Researcher: The target is a bacterial HTH cro/C1-type domain-containing protein: MQIGKVVAIRIEQLCRQHGMTLNKLGTVSGVTQSTLYNIVSGASKNPTVSTVKKICDGLDISIVEFFDDDLFQNLEQEIE

The starting antibody Fv, numbered sequentially along its heavy (H:) and light (L:) chains, is: VH: QITLKESGPTLVKPTQTLTLTCTVSGFSLSDYAVHWIRQPPGKALEWLGVILNHGYRGYNAAFMSRLTITKDNSKNQVVLTMNNMDPVDTATYYCARDLDGTMNIAYWGQGTLVTVSS VL: DIQMTQSPSSLSASVGDRVTITCKASQDIDDNLAWYQQKPGKAPKLLIYDASTLQTGVPDRFSGSGYGTDFTFTISSLQPEDIATYFCQQVGIDSSTFGQGTKLEIK

Modeller: Every structure and binding outcome here is computed, not measured.

Researcher: Does H:T102I/L:N32M leave the target bound more firmly than the starting design does?

Modeller: No, less firmly, by prediction. The backbone of H:Thr102 hydrogen-bonds to target Tyr37, which isoleucine only grazes, while L:Met32 rests against target Gln33 as the asparagine does. The lost bond may be responsible, but the substitutions come together, so blame is uncertain. The starting design remains the reference.

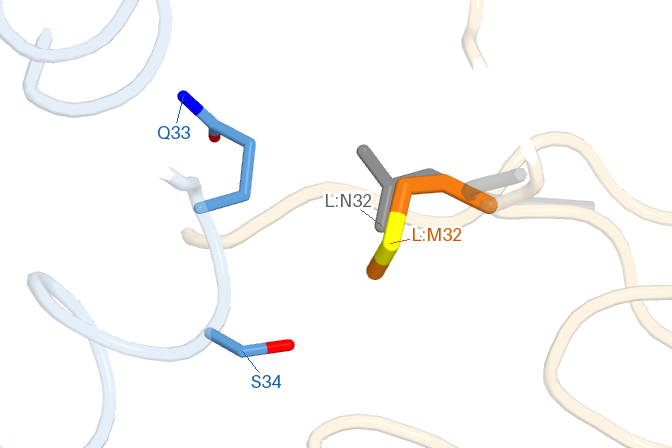
L:N32M beside target Gln33 and Ser34, with the old side chain gray, the new one orange and target residues blue. Dashes in these pictures mark polar contacts in a single prediction; the text goes by what most predictions agree on, which may be fewer bonds.

Researcher: What is the binding consequence of H:T102D?

Modeller: Greatly reduced predicted binding, so threonine stays. With aspartate, the antibody cannot be placed reliably on the target. A charge may be poorly tolerated beside target Tyr37, but there are no dependable contacts to confirm that.

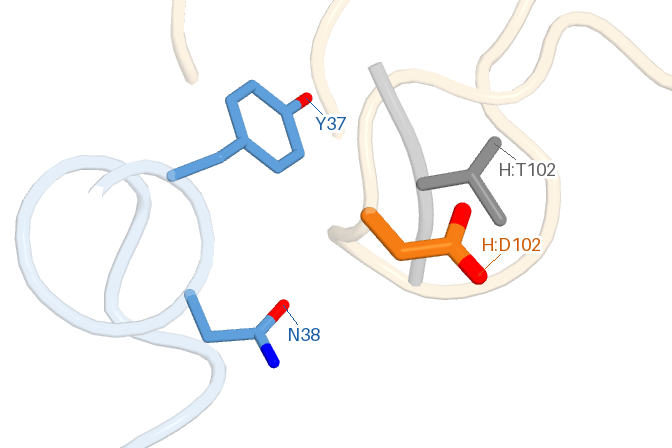
H:T102D with target Tyr37 and Asn38.

Researcher: Is H:R57E affinity-enhancing, affinity-reducing or neutral?

Modeller: Affinity-enhancing, as modelled, and this design becomes the reference. H:Arg57 has no consistent contact with the target, whereas glutamate brushes target Arg16. Replacing a positive charge with a negative one near that arginine plausibly helps, even though H:Asn53 loses its packing against target Ser41.

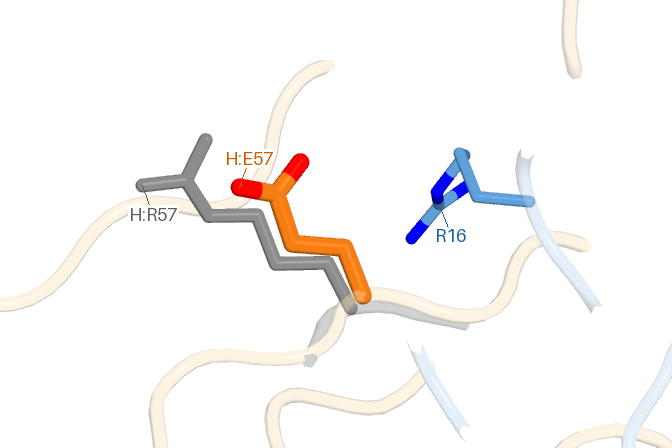
H:R57E with target Arg16.

Researcher: Gain, loss or no change from H:N53L?

Modeller: Essentially no predicted change, so asparagine stays. Its hydrogen bond to the backbone of target Ser41 gives way to leucine packing against the same residue, and H:Tyr56 loses its packing against target Arg16. The new contact may roughly offset those losses.

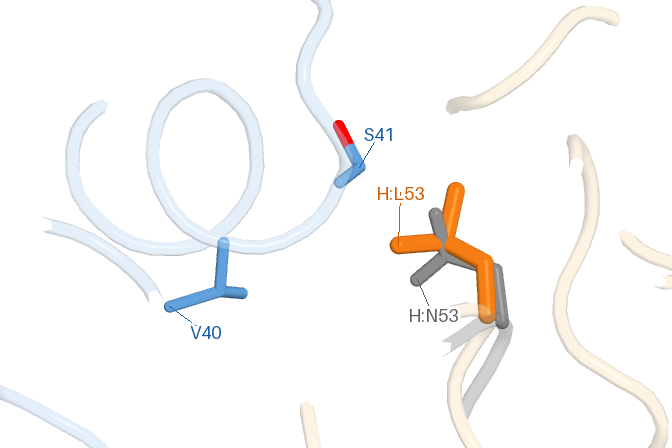
H:N53L with target Val40 and Ser41.

Researcher: Would H:M103P leave binding unaffected?

Modeller: No, binding is expected to rise, and proline joins the reference. Like methionine, it lies against target Gln33 and Tyr37. The additions are in the light chain: L:Asn32 and the backbone of L:Val91 hydrogen-bond to target Gln33, and L:Ile93 packs against it. The compact, rigid proline may shape the loop so that these neighbours can close in.

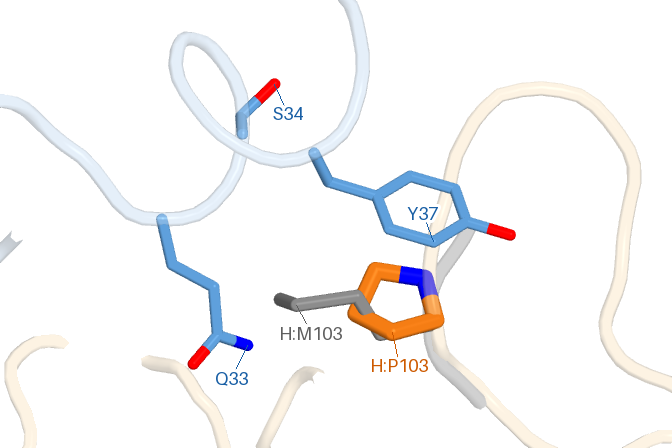
H:M103P with target Gln33, Ser34 and Tyr37.

Researcher: Should L:I93Q go into affinity maturation?

Modeller: No, it is predicted to undermine binding. L:Ile93 nestles against target Leu22, Gln33, Leu36 and Tyr37. Glutamine keeps the backbone hydrogen bond to target Asn23 but packs only against Tyr37. A polar amide seems a poor match for this largely hydrophobic patch, and rearranged contacts elsewhere do not compensate.

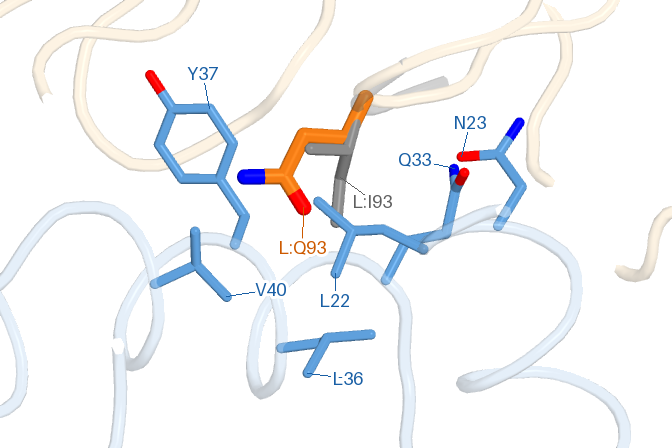
L:I93Q with target Leu22, Asn23, Gln33, Leu36, Tyr37 and Val40.

Researcher: Does H:A33F/H:H54N hold the target more firmly than the reference does?

Modeller: Yes, more firmly in the prediction, and both are carried forward. H:Ala33 hardly reaches target Tyr37, while phenylalanine packs against it and Ser41. H:His54 only skims target Ile9, Glu12 and Val40, while asparagine hydrogen-bonds to Glu12. H:Leu52 also settles against target Val40, and H:Asp98 and the H:Leu99 backbone add contacts with Tyr37, though the light chain's recent gains at target Gln33 disappear. Either substitution, or both, could account for the improvement.

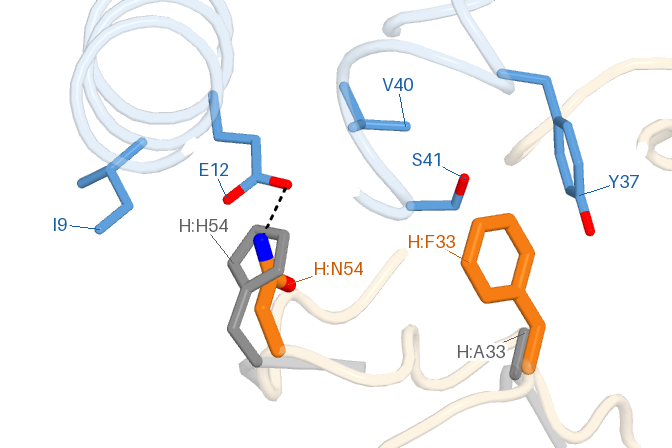
H:A33F/H:H54N with target Ile9, Glu12, Tyr37, Val40 and Ser41.

Researcher: How would you summarise the effect of L:D94Y?

Modeller: Sharply reduced predicted binding, so aspartate stays. L:Asp94 sits against target Thr21 and Leu22 and hydrogen-bonds to the backbone of Leu22 and Asn23. These begin a helix, where exposed backbone NH groups generally welcome a carboxylate. The tyrosine design has no trustworthy bound arrangement, perhaps because a bulky neutral ring cannot fill that role.

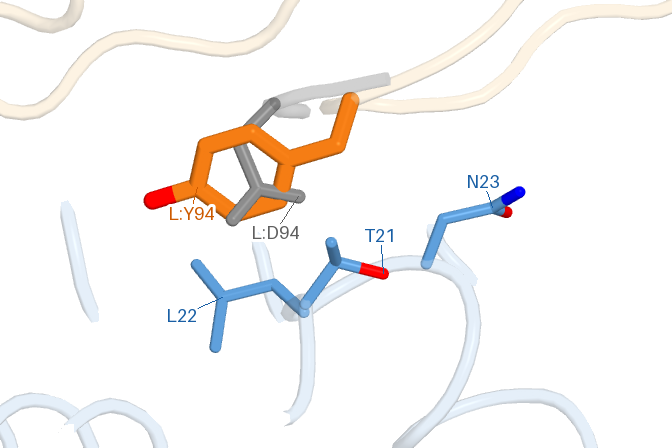
L:D94Y with target Thr21, Leu22 and Asn23.

Researcher: How would you classify H:F33L/H:Y56K?

Modeller: Strongly affinity-reducing, as computed, so neither is kept. H:Leu33 retains phenylalanine's contact with target Tyr37 but not Ser41. H:Tyr56 lies across target Glu12, Arg16 and Leu22, whereas lysine gives up that packing and puts a positive charge near Arg16. Among other shifts, the H:Glu57 backbone loses a hydrogen bond to that arginine. Repulsion and lost aromatic packing probably both hurt, but their shares cannot be separated.

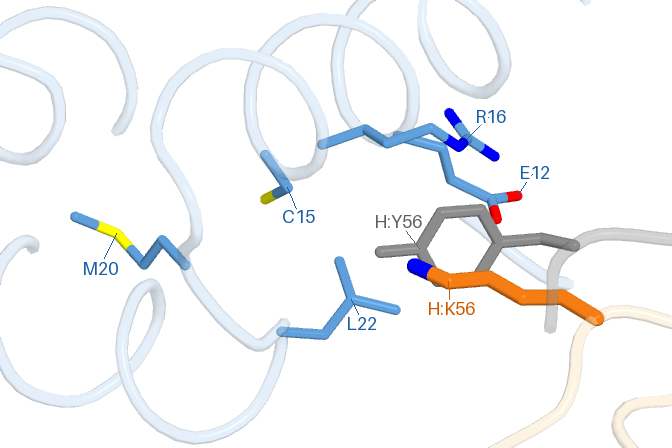
H:Y56K with target Glu12, Cys15, Arg16, Met20 and Leu22.

Researcher: Gain, loss or no change from L:S95P?

Modeller: A large predicted loss, and the reference stands. L:Ser95 rests against target Asn23, but with proline no reliable complex emerges. Proline restricts the backbone and removes its NH, which might distort the loop carrying L:Ile93 and L:Asp94.

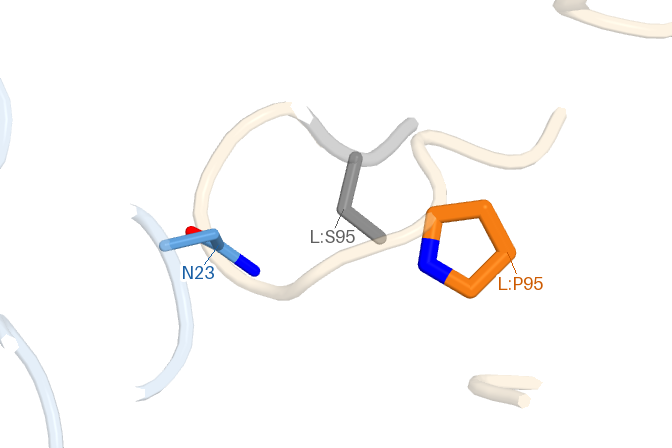
L:S95P, overlaid on the earlier design's pose, with target Asn23.

Researcher: Would L:S95I leave binding unaffected?

Modeller: Yes, essentially unaffected in the prediction, so serine stays. Isoleucine also lies against target Asn23. Light-chain contacts with target Gln33 return, while some contacts with target Tyr37 and Leu22 go. The position apparently accepts a larger side chain, suggesting that proline's difficulty lies in the backbone.

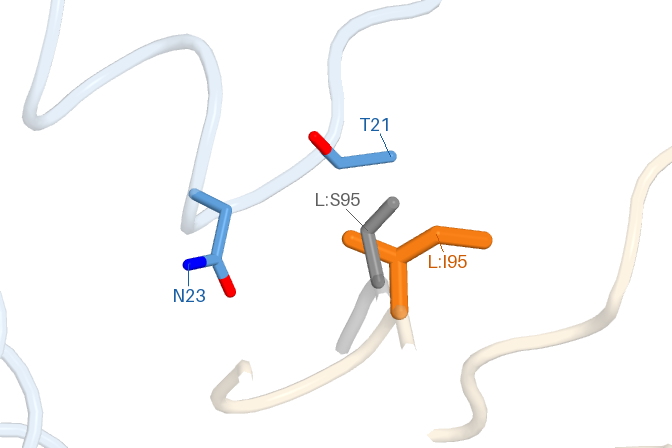
L:S95I with target Thr21 and Asn23.

Researcher: Should H:N54F go into affinity maturation?

Modeller: Yes, it is predicted to boost binding and enters the reference. Asparagine's hydrogen bond to target Glu12 is exchanged for a ring lying against target Lys5, Ala8 and Ile9. Covering the nonpolar parts of this helix seems worth more than that bond. H:Pro103, L:Asn32 and L:Val91 also regain contacts with target Gln33, while H:Asp98 and L:Ile93 lose some of their interactions.

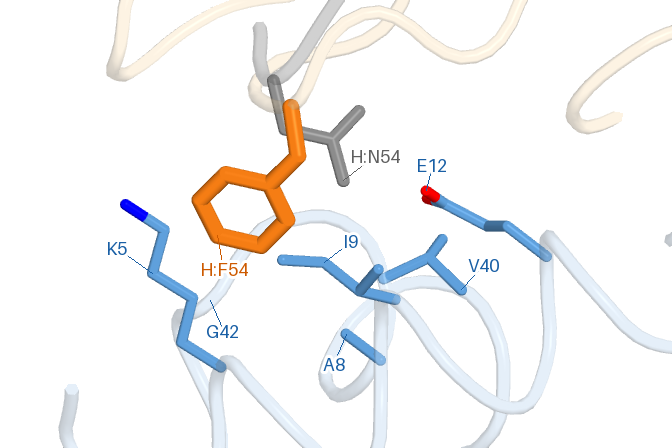
H:N54F with target Lys5, Ala8, Ile9 and Glu12.

Researcher: Does L:D94S leave the target bound more firmly?

Modeller: No, far less firmly, as modelled. Serine still touches target Leu22 and bonds to its backbone, and its own backbone still bonds to Asn23. However, aspartate's packing against target Thr21 and its bond to the Asn23 backbone vanish, as does H:Leu52's packing against target Val40. A short, neutral hydroxyl probably caps the helix less well, so aspartate stays.

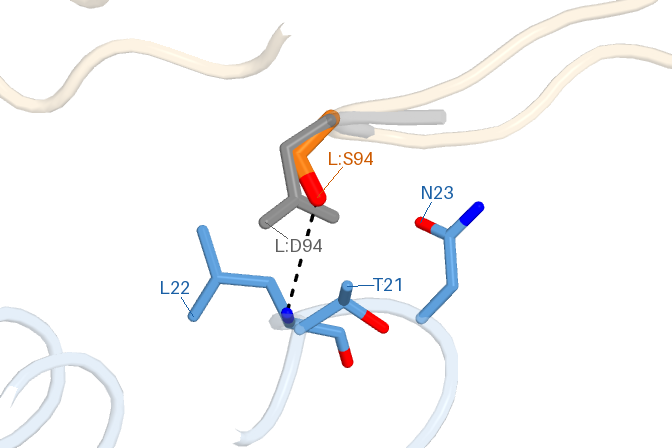
L:D94S with target Thr21, Leu22 and Asn23.

Researcher: What is the binding consequence of H:F33Y?

Modeller: Reduced predicted binding, so phenylalanine stays. Both rings meet target Tyr37 and Ser41, so the direct contacts do not explain the drop. The added hydroxyl may nudge the interface, since H:Leu52 loses its packing against target Val40 and the L:Asp94 backbone loses its bond to target Asn23.

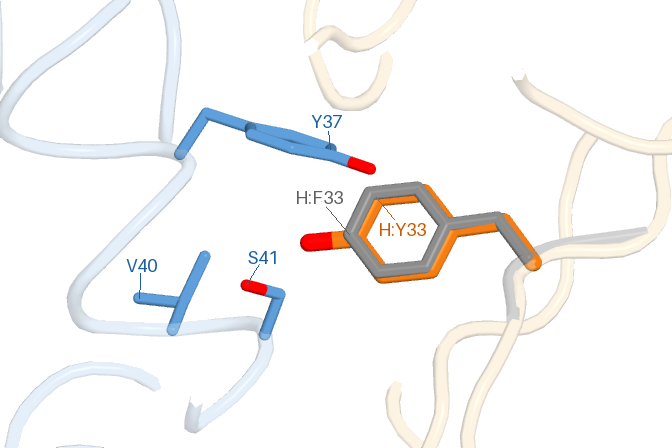
H:F33Y with target Tyr37, Val40 and Ser41.

Researcher: Is H:L99A/L:D94E affinity-enhancing, affinity-reducing or neutral?

Modeller: Affinity-reducing, by prediction, and neither is kept. The H:Leu99 backbone hydrogen-bonds to target Tyr37, which alanine merely brushes. L:Glu94 preserves aspartate's charge and most of its contacts but misses the backbone of target Asn23, perhaps because it is too long. Heavy-chain packing against target Val40 and Gln33 is also lost. Neither substitution can be blamed alone.

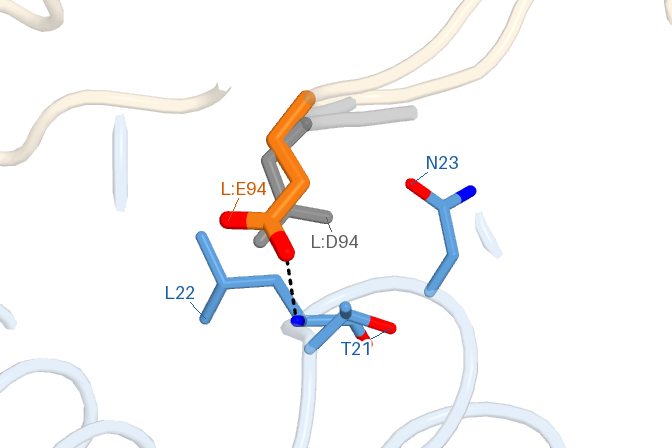
L:D94E with target Thr21, Leu22 and Asn23.

Researcher: Which design is best overall?

Modeller: The one carrying H:A33F/H:H54F/H:R57E/H:M103P, with a confidently modelled interface and far better predicted binding than the start: VH: QITLKESGPTLVKPTQTLTLTCTVSGFSLSDYFVHWIRQPPGKALEWLGVILNFGYEGYNAAFMSRLTITKDNSKNQVVLTMNNMDPVDTATYYCARDLDGTPNIAYWGQGTLVTVSS VL: DIQMTQSPSSLSASVGDRVTITCKASQDIDDNLAWYQQKPGKAPKLLIYDASTLQTGVPDRFSGSGYGTDFTFTISSLQPEDIATYFCQQVGIDSSTFGQGTKLEIK

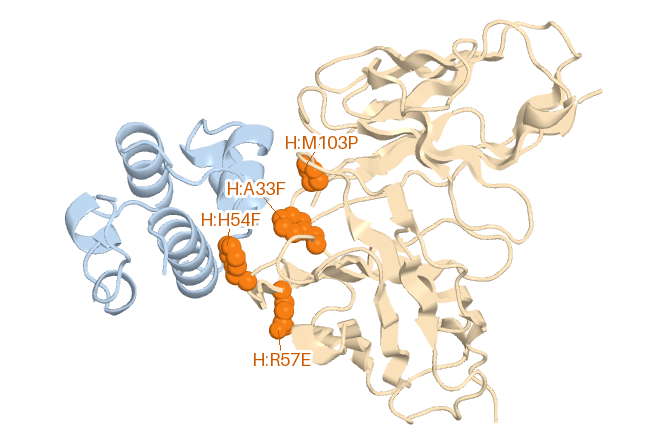
The final complex, with the target pale blue, the binder pale orange and side chains that differ from the start as orange spheres.

Researcher: What does this target want from a binder?

Modeller: The predictions favor hydrophobic packing around well-placed hydrogen bonds. In the light chain, that means L:Ile93 against the patch around target Leu22 and Leu36, and the short carboxylate of L:Asp94 at the backbone of target Leu22 and Asn23.

In the heavy chain, they favor H:Phe54 against the target's first helix, acidic H:Glu57 near target Arg16, and compact H:Pro103 beside target Gln33 and Tyr37. That tyrosine is also held by the ring of H:Phe33 and by hydrogen bonds with H:Asp98 and the backbones of H:Leu99 and H:Thr102. The ring of H:Tyr56 covers target Glu12, Arg16 and Leu22.

They argue against polar glutamine at L:93, tyrosine or serine at L:94, proline at L:95, aspartate at H:102 and an added ring hydroxyl at H:33. Positive charge near target Arg16 also looks unfavorable, while H:53 and L:95 each accept a branched hydrophobic side chain with little predicted effect.